The target is ferrous iron transport protein A from Eubacteriales, or possibly one domain of it.

Target sequence: MTLAEGNIDKKYVVEQVNLPITLEKRMESLGMTIGSKVTLLQQKRNKTSVILIRGTKFAIGRDVASNIYVREA

The site combines a helix bearing T22, L23, R26, M27 and L30 with a strand running from T56 to I60. Nearby lie the polar Q42 and K44.

The starting design is a 94-residue minibinder: MKILLNKAKKALRKNGFSEKEVKDFEKEFLANLDTIKEIAKWDFEKAEVTAERSGDGRAFIYIYDEDGNLIGIFILDLNEGKIFAFMFKIPPNQ

Predicted structure:
């Protein structure tokens, strides 16, 4: 499943990041790697998702969230 | 948040971004202001901000604390004039 399909306050594990390498590397620098635990904190009306990975909050649009593949933790 | 916005705009200008690109960023920053306030819980008075252009139509704005630690990133889509994503570390003493 993709992160865009996730439920608020559920925890997931990142299995695959299908994004351009430059974007992937920047997200990795702040903690988004394969195997990372992700908590979906909010989904805003403007389709922005707020997620937590370790000590970093990410605000990502639906297009980004649809390219992050996860499994239930 | 005015301090972070102003530093980011200055960083874009210093690194050769056009005034249109700066205005697009400012518009998008303000459109996302509530979310930025929710996740960017740092004092930006002494923050250092830099920017770089990618060769694939994206740009990155890096935010560092006064000790030089990376604490946040804005990722820009220059073709659409949008903030693609942004992320901030949680300050350690909360």
């Amino acid at each position: 499943m993709t992160l865009a399909e996730g439920n608020i306050d559920k925890k997931y594990v990142v299995e695959q990041v299908n994004l351009p390498i430059t974007l992937e590397k920047r997200m990795e620098s702040l903690g988004m790697t394969i195997g990372s635990k992700v908590t979906l904190l909010q989904q805003k009306r403007n389709k922005t998702s707020v997620i937590l990975i370790r000590g970093t909050k990410f605000a990502i649009g639906r297009d980004v969230a649809s390219n992050i593949y996860v499994r239930e933790a | 948040m005015k301090i972070l916005l102003n530093k980011a705009k200055k960083a874009l200008r210093k690194n050769g971004f056009s005034e249109k690109e700066v205005k697009d960023f400012e518009k998008e920053f303000l459109a996302n202001l509530d979310t930025i306030k929710e996740i960017a819980k740092w004092d930006f008075e002494k923050a250092e901000v830099t920017a770089e252009r990618s060769g694939d139509g994206r740009a990155f704005i890096y935010i560092y604390d006064e000790d030089g630690n990376l604490i946040g990133i804005f990722i820009l889509d220059l073709n659409e004039g949008k903030i693609f994503a942004f992320m901030f570390k949680i300050p350690p003493n909360q």

Its fourth strand pairs with the target's strand, while its sheet faces the target's helix. All structures and outcomes here are computed rather than measured, so real binding may differ.

## R58Y

What happens if R58Y puts an aromatic ring on the binder's second strand? Predicted binding becomes much stronger. Arginine only grazes the target's P20 and T22, whereas tyrosine rests against L23, probably burying more nonpolar surface. The edit is carried forward.

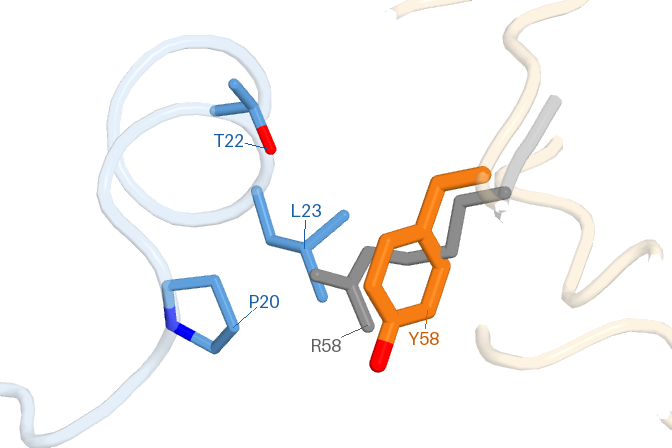
R58Y beside target P20, T22 and L23, with the old side chain gray, the new orange and target residues blue. Here and below, any dashes link polar atoms that lie close in one sampled model; the description keeps to bonds found in a majority of the models.

## F86Y

Does adding a hydroxyl to the fourth strand, through F86Y, matter? The variant is predicted to bind more weakly and is set aside. Both residues touch target A59 and share a backbone hydrogen bond with it, so the contacts leave the loss unexplained.

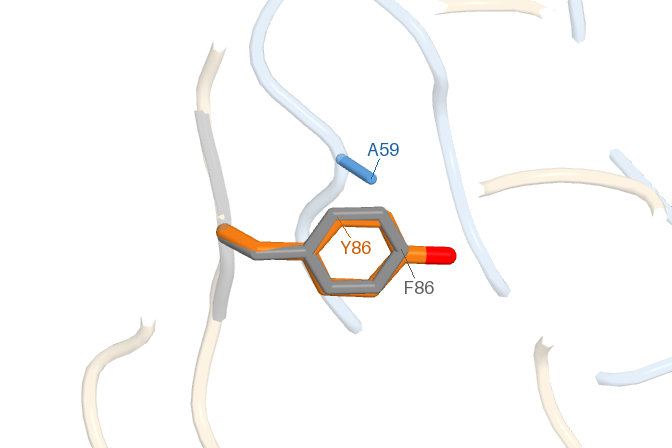
F86Y beside target A59.

## Y62T

How does Y62T, on the second strand, fare? Predicted binding is much weaker, so tyrosine stays. It hydrogen-bonds to target R26, which threonine scarcely reaches, presumably because its hydroxyl sits on too short a side chain.

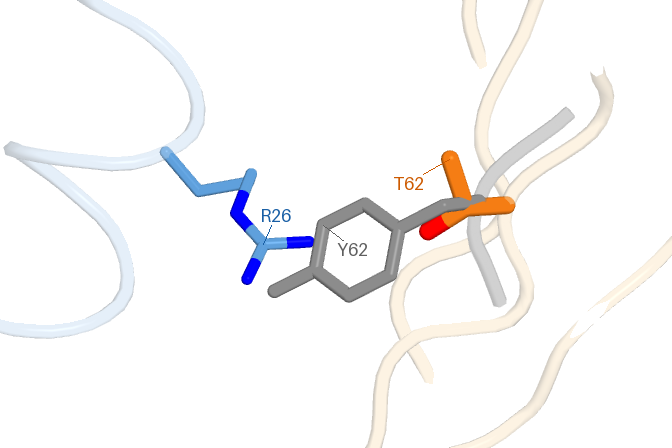
Y62T beside target R26.

## I73A/F86Y

What about I73A/F86Y, on the third and fourth strands? The pair is predicted to bind more tightly and becomes the best design so far. Alanine keeps isoleucine's contact with target L30 but leaves R26, while position 86 holds target A59 as before. Elsewhere, binder D56 gains target T22, and binder L70 and K89 lose L30. Since F86Y alone is unfavorable, the smaller residue at 73 probably drives the gain, perhaps by letting the sheet resettle.

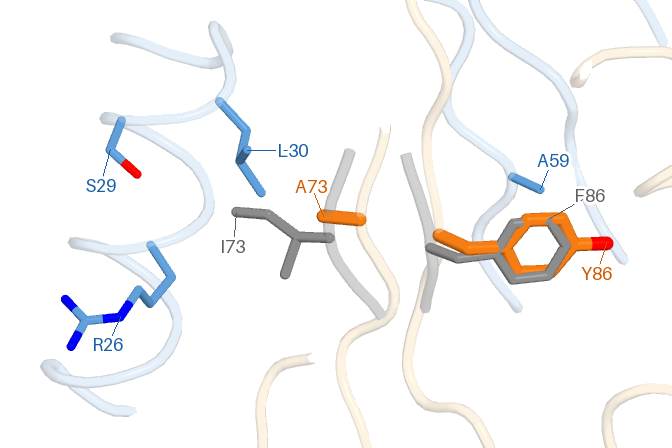
I73A/F86Y with target R26, S29, L30 and A59.

## E52Y/Y58V

What if E52Y/Y58V adds a ring to the first strand and removes one from the second? Predicted binding falls far below that of the best design so far. Position 52 loses its salt bridge to target R26, and valine only brushes target T22 where tyrosine meets L23. Binder Y62 also loses its hydrogen bond to R26. Either edit could be responsible.

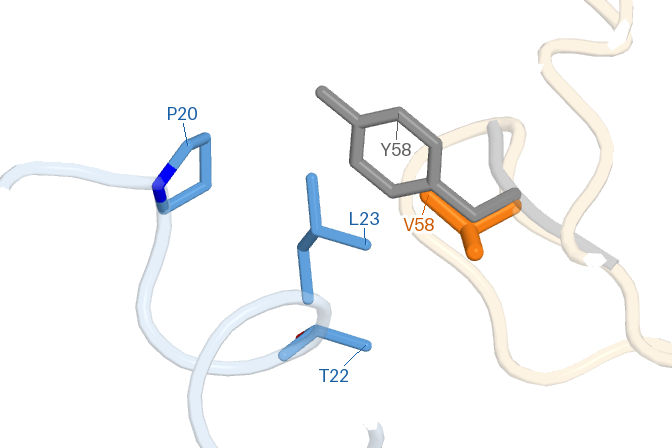
Y58V with target P20, T22 and L23.

## K89R

Does K89R, exchanging positive residues on the fourth strand, change anything? Predicted binding is about the same, and lysine stays. Arginine hydrogen-bonds to target T56, where lysine only skims G55 and T56. An added hydrogen bond need not pay, perhaps because it replaces bonds to water.

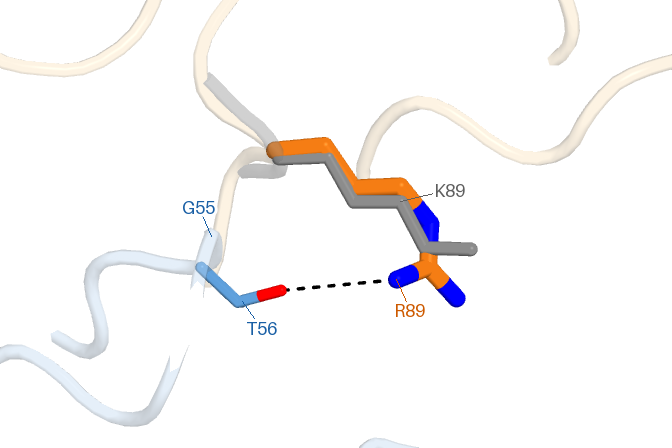
K89R near target G55 and T56.

## I39N

What follows when I39N makes a spot on the binder's third helix polar? The variant is predicted to bind much more weakly. Isoleucine lies against target K57; asparagine keeps that contact, hydrogen-bonds to it and also reaches V50. These additions do not explain the loss, though partly burying an amide may be costly.

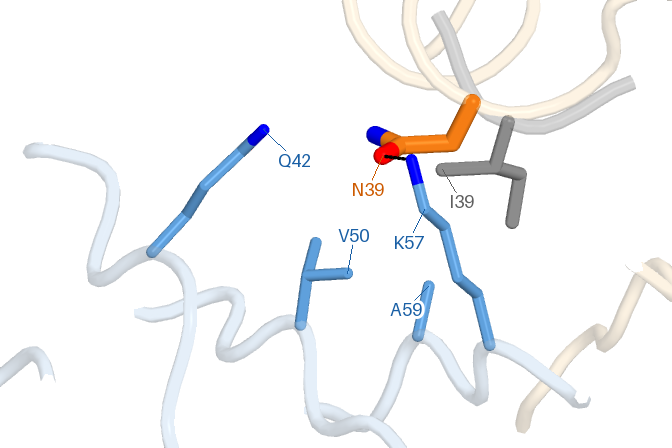
I39N among target Q42, V50, K57 and A59.

## A85M

How does a longer side chain on the fourth strand, A85M, do? Predicted binding hardly moves, so alanine remains. Methionine nestles against target M27, F58 and I60, whereas alanine only grazes A59 and I60. There seems to be room here, but little reward for filling it.

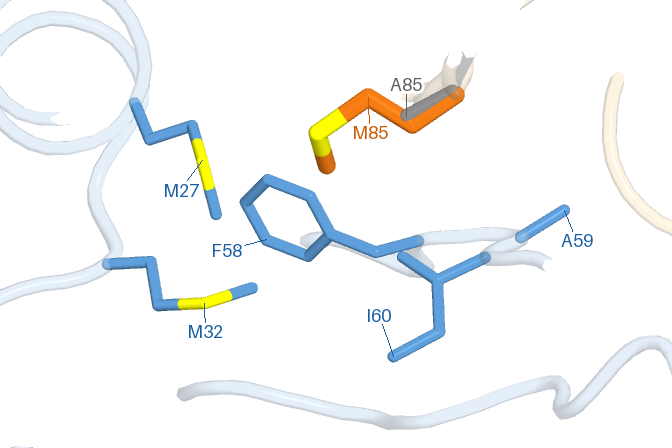
A85M with target M27, M32, F58, A59 and I60.

## T35Y/F88Y

What do two tyrosines, T35Y/F88Y, bring? Much weaker predicted binding. The binder shifts on the target: position 35, on the third helix, moves from target K44 to N46, and the backbone hydrogen bond of position 88 switches from target K57 to A59. Binder E38 loses its bond to target Q42. The strand pairing appears disturbed, though neither edit can be singled out.

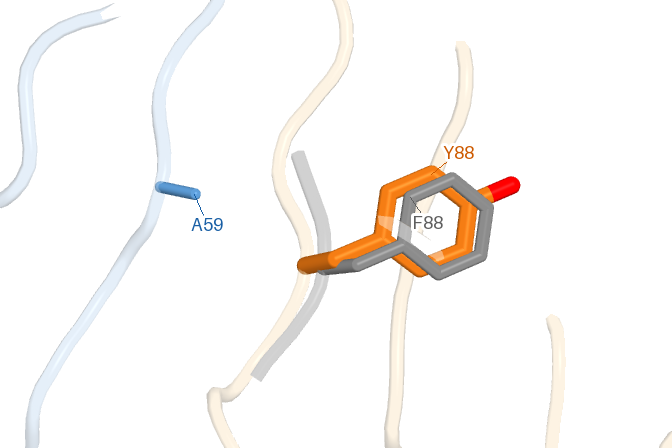
F88Y near target A59, with the old binder laid onto the new pose.

## Y86R/K89H

And Y86R/K89H, both on the fourth strand? This variant is predicted to bind far more weakly. Arginine preserves the contacts with target A59, and histidine turns a glancing touch on target T56 into packing and a hydrogen bond. Binder D56 loses target T22, but the contacts offer no clear cause.

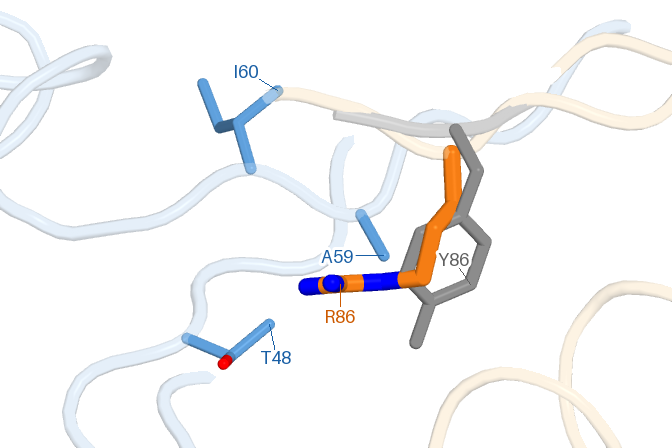
Y86R with target T48, A59 and I60.

## A73Y/F88N

What if A73Y/F88N enlarges one side chain and shrinks another? Predicted binding is far weaker, and the binder cannot be placed reliably. Beforehand, A73 touches target L30 and the backbone of F88 bonds to target K57. Crowding at 73 or losing the ring at 88 could matter, but both are conjecture.

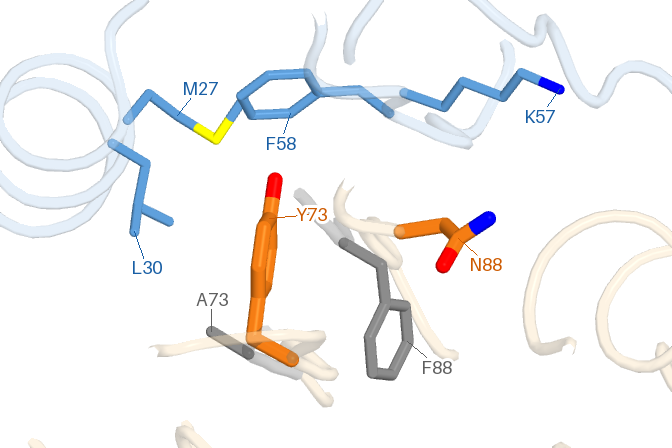
A73Y/F88N with target M27, L30, K57 and F58.

## E52R

What does reversing a charge with E52R do? Predicted binding is essentially unchanged, and glutamate stays. The salt bridge to target R26 gives way to neighboring positive charges, while binder I75 gains contact with R26. The bridge seems dispensable, which casts suspicion on Y58V in the earlier pair.

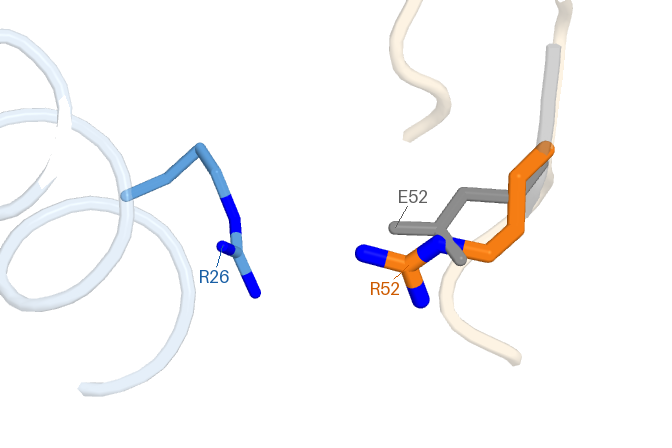
E52R beside target R26.

## F84L

How does F84L, trading a fourth-strand ring for a branched chain, turn out? It is predicted to bind more tightly and joins the best design so far. Leucine gives up target L19, keeps L23 and V64, and adds a backbone hydrogen bond to G61. Binder A85 also settles against target I60, suggesting that the strands now sit closer.

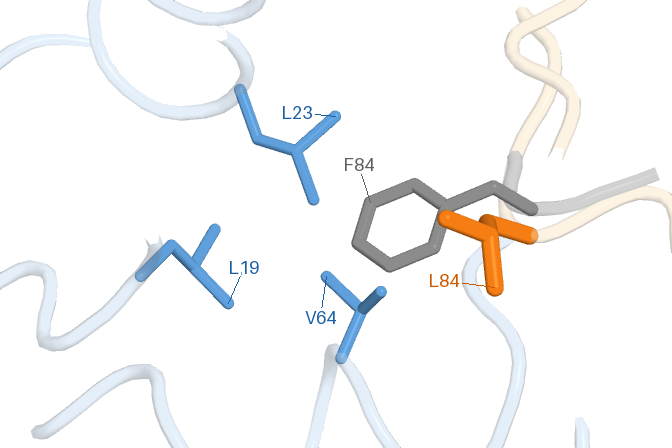
F84L among target L19, L23 and V64.

## Y58L/A73V

What about branched chains at two more positions, Y58L/A73V? Predicted binding is weaker. Binder Y58 by now spans target P20, T22 and L23, but leucine reaches only L23. Valine touches target L30 as alanine does, while binder I75 trades target M27 and L30 for L23. Lost coverage, added bulk or both may be responsible.

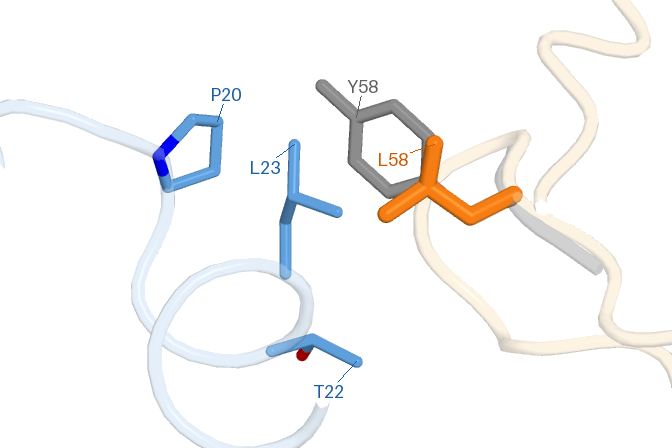
Y58L with target P20, T22 and L23.

## I90V

Does trimming a binder loop residue with I90V register? Predicted binding stays about level, and isoleucine is retained. Both residues touch target G55 and K57 and form a backbone hydrogen bond with G55, so the extra carbon appears unimportant.

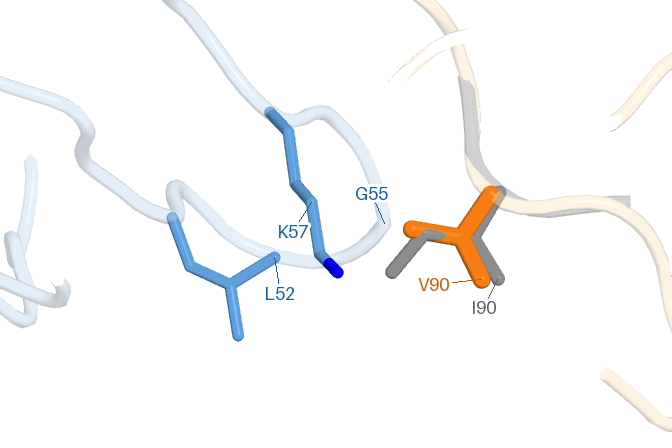
I90V near target L52, G55 and K57.

## A85M/Y86L

How do the neighboring edits A85M/Y86L fare? Predicted binding is similar, and neither is kept. Methionine extends alanine's contact with target I60 to M27 and F58, but binder I75 loses M27, possibly offsetting that. Leucine maintains tyrosine's packing and backbone bond with target A59.

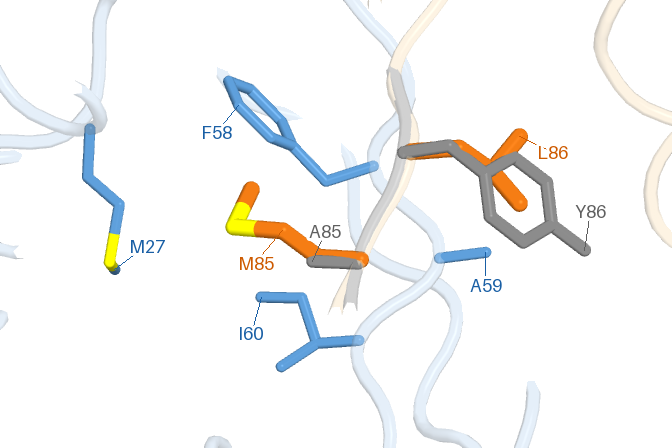
A85M/Y86L with target M27, F58, A59 and I60.

## K82N

What comes of removing a fourth-strand charge with K82N? Little changes in predicted binding, so lysine stays. It only skirts target D63, and asparagine makes no lasting contact, consistent with a peripheral position.

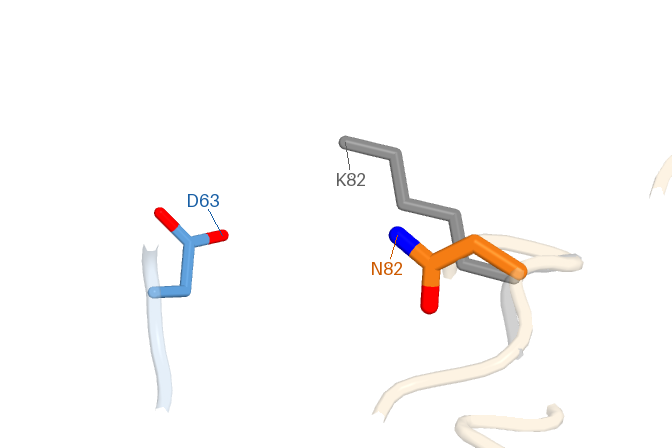
K82N near target D63.

## What the target wants

The best design overall carries R58Y/I73A/F84L/F86Y and is predicted to bind much more tightly than the start, with a confidently modelled interface.

Final sequence: MKILLNKAKKALRKNGFSEKEVKDFEKEFLANLDTIKEIAKWDFEKAEVTAERSGDGYAFIYIYDEDGNLIGAFILDLNEGKILAYMFKIPPNQ

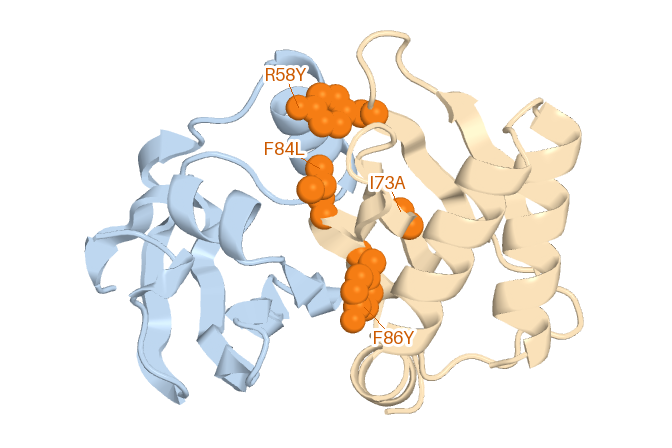
The final complex, with the target pale blue, the binder pale orange and side chains differing from the start as orange spheres.

The predictions favor a binder whose backbone at 84, 86, 88 and 90 pairs with target G61, A59, K57 and G55. Against the target's helix, they favor a broad tyrosine at 58, a tyrosine at 62 that reaches target R26, leucine over phenylalanine at 84, and probably a small residue at 73. On the binder's third helix, nonpolar isoleucine is preferred at 39, beside E38 and its polar contacts with target Q42 and K44.

They disfavor shortening binder residue 62 or placing an amide at 39. Smaller residues at 58, bulk at 73, T35Y/F88Y and Y86R/K89H also look worth avoiding, though that evidence comes from paired edits. The binder's charge at 52 or 82, extra packing at 85 and an added hydrogen bond at 89 make little predicted difference.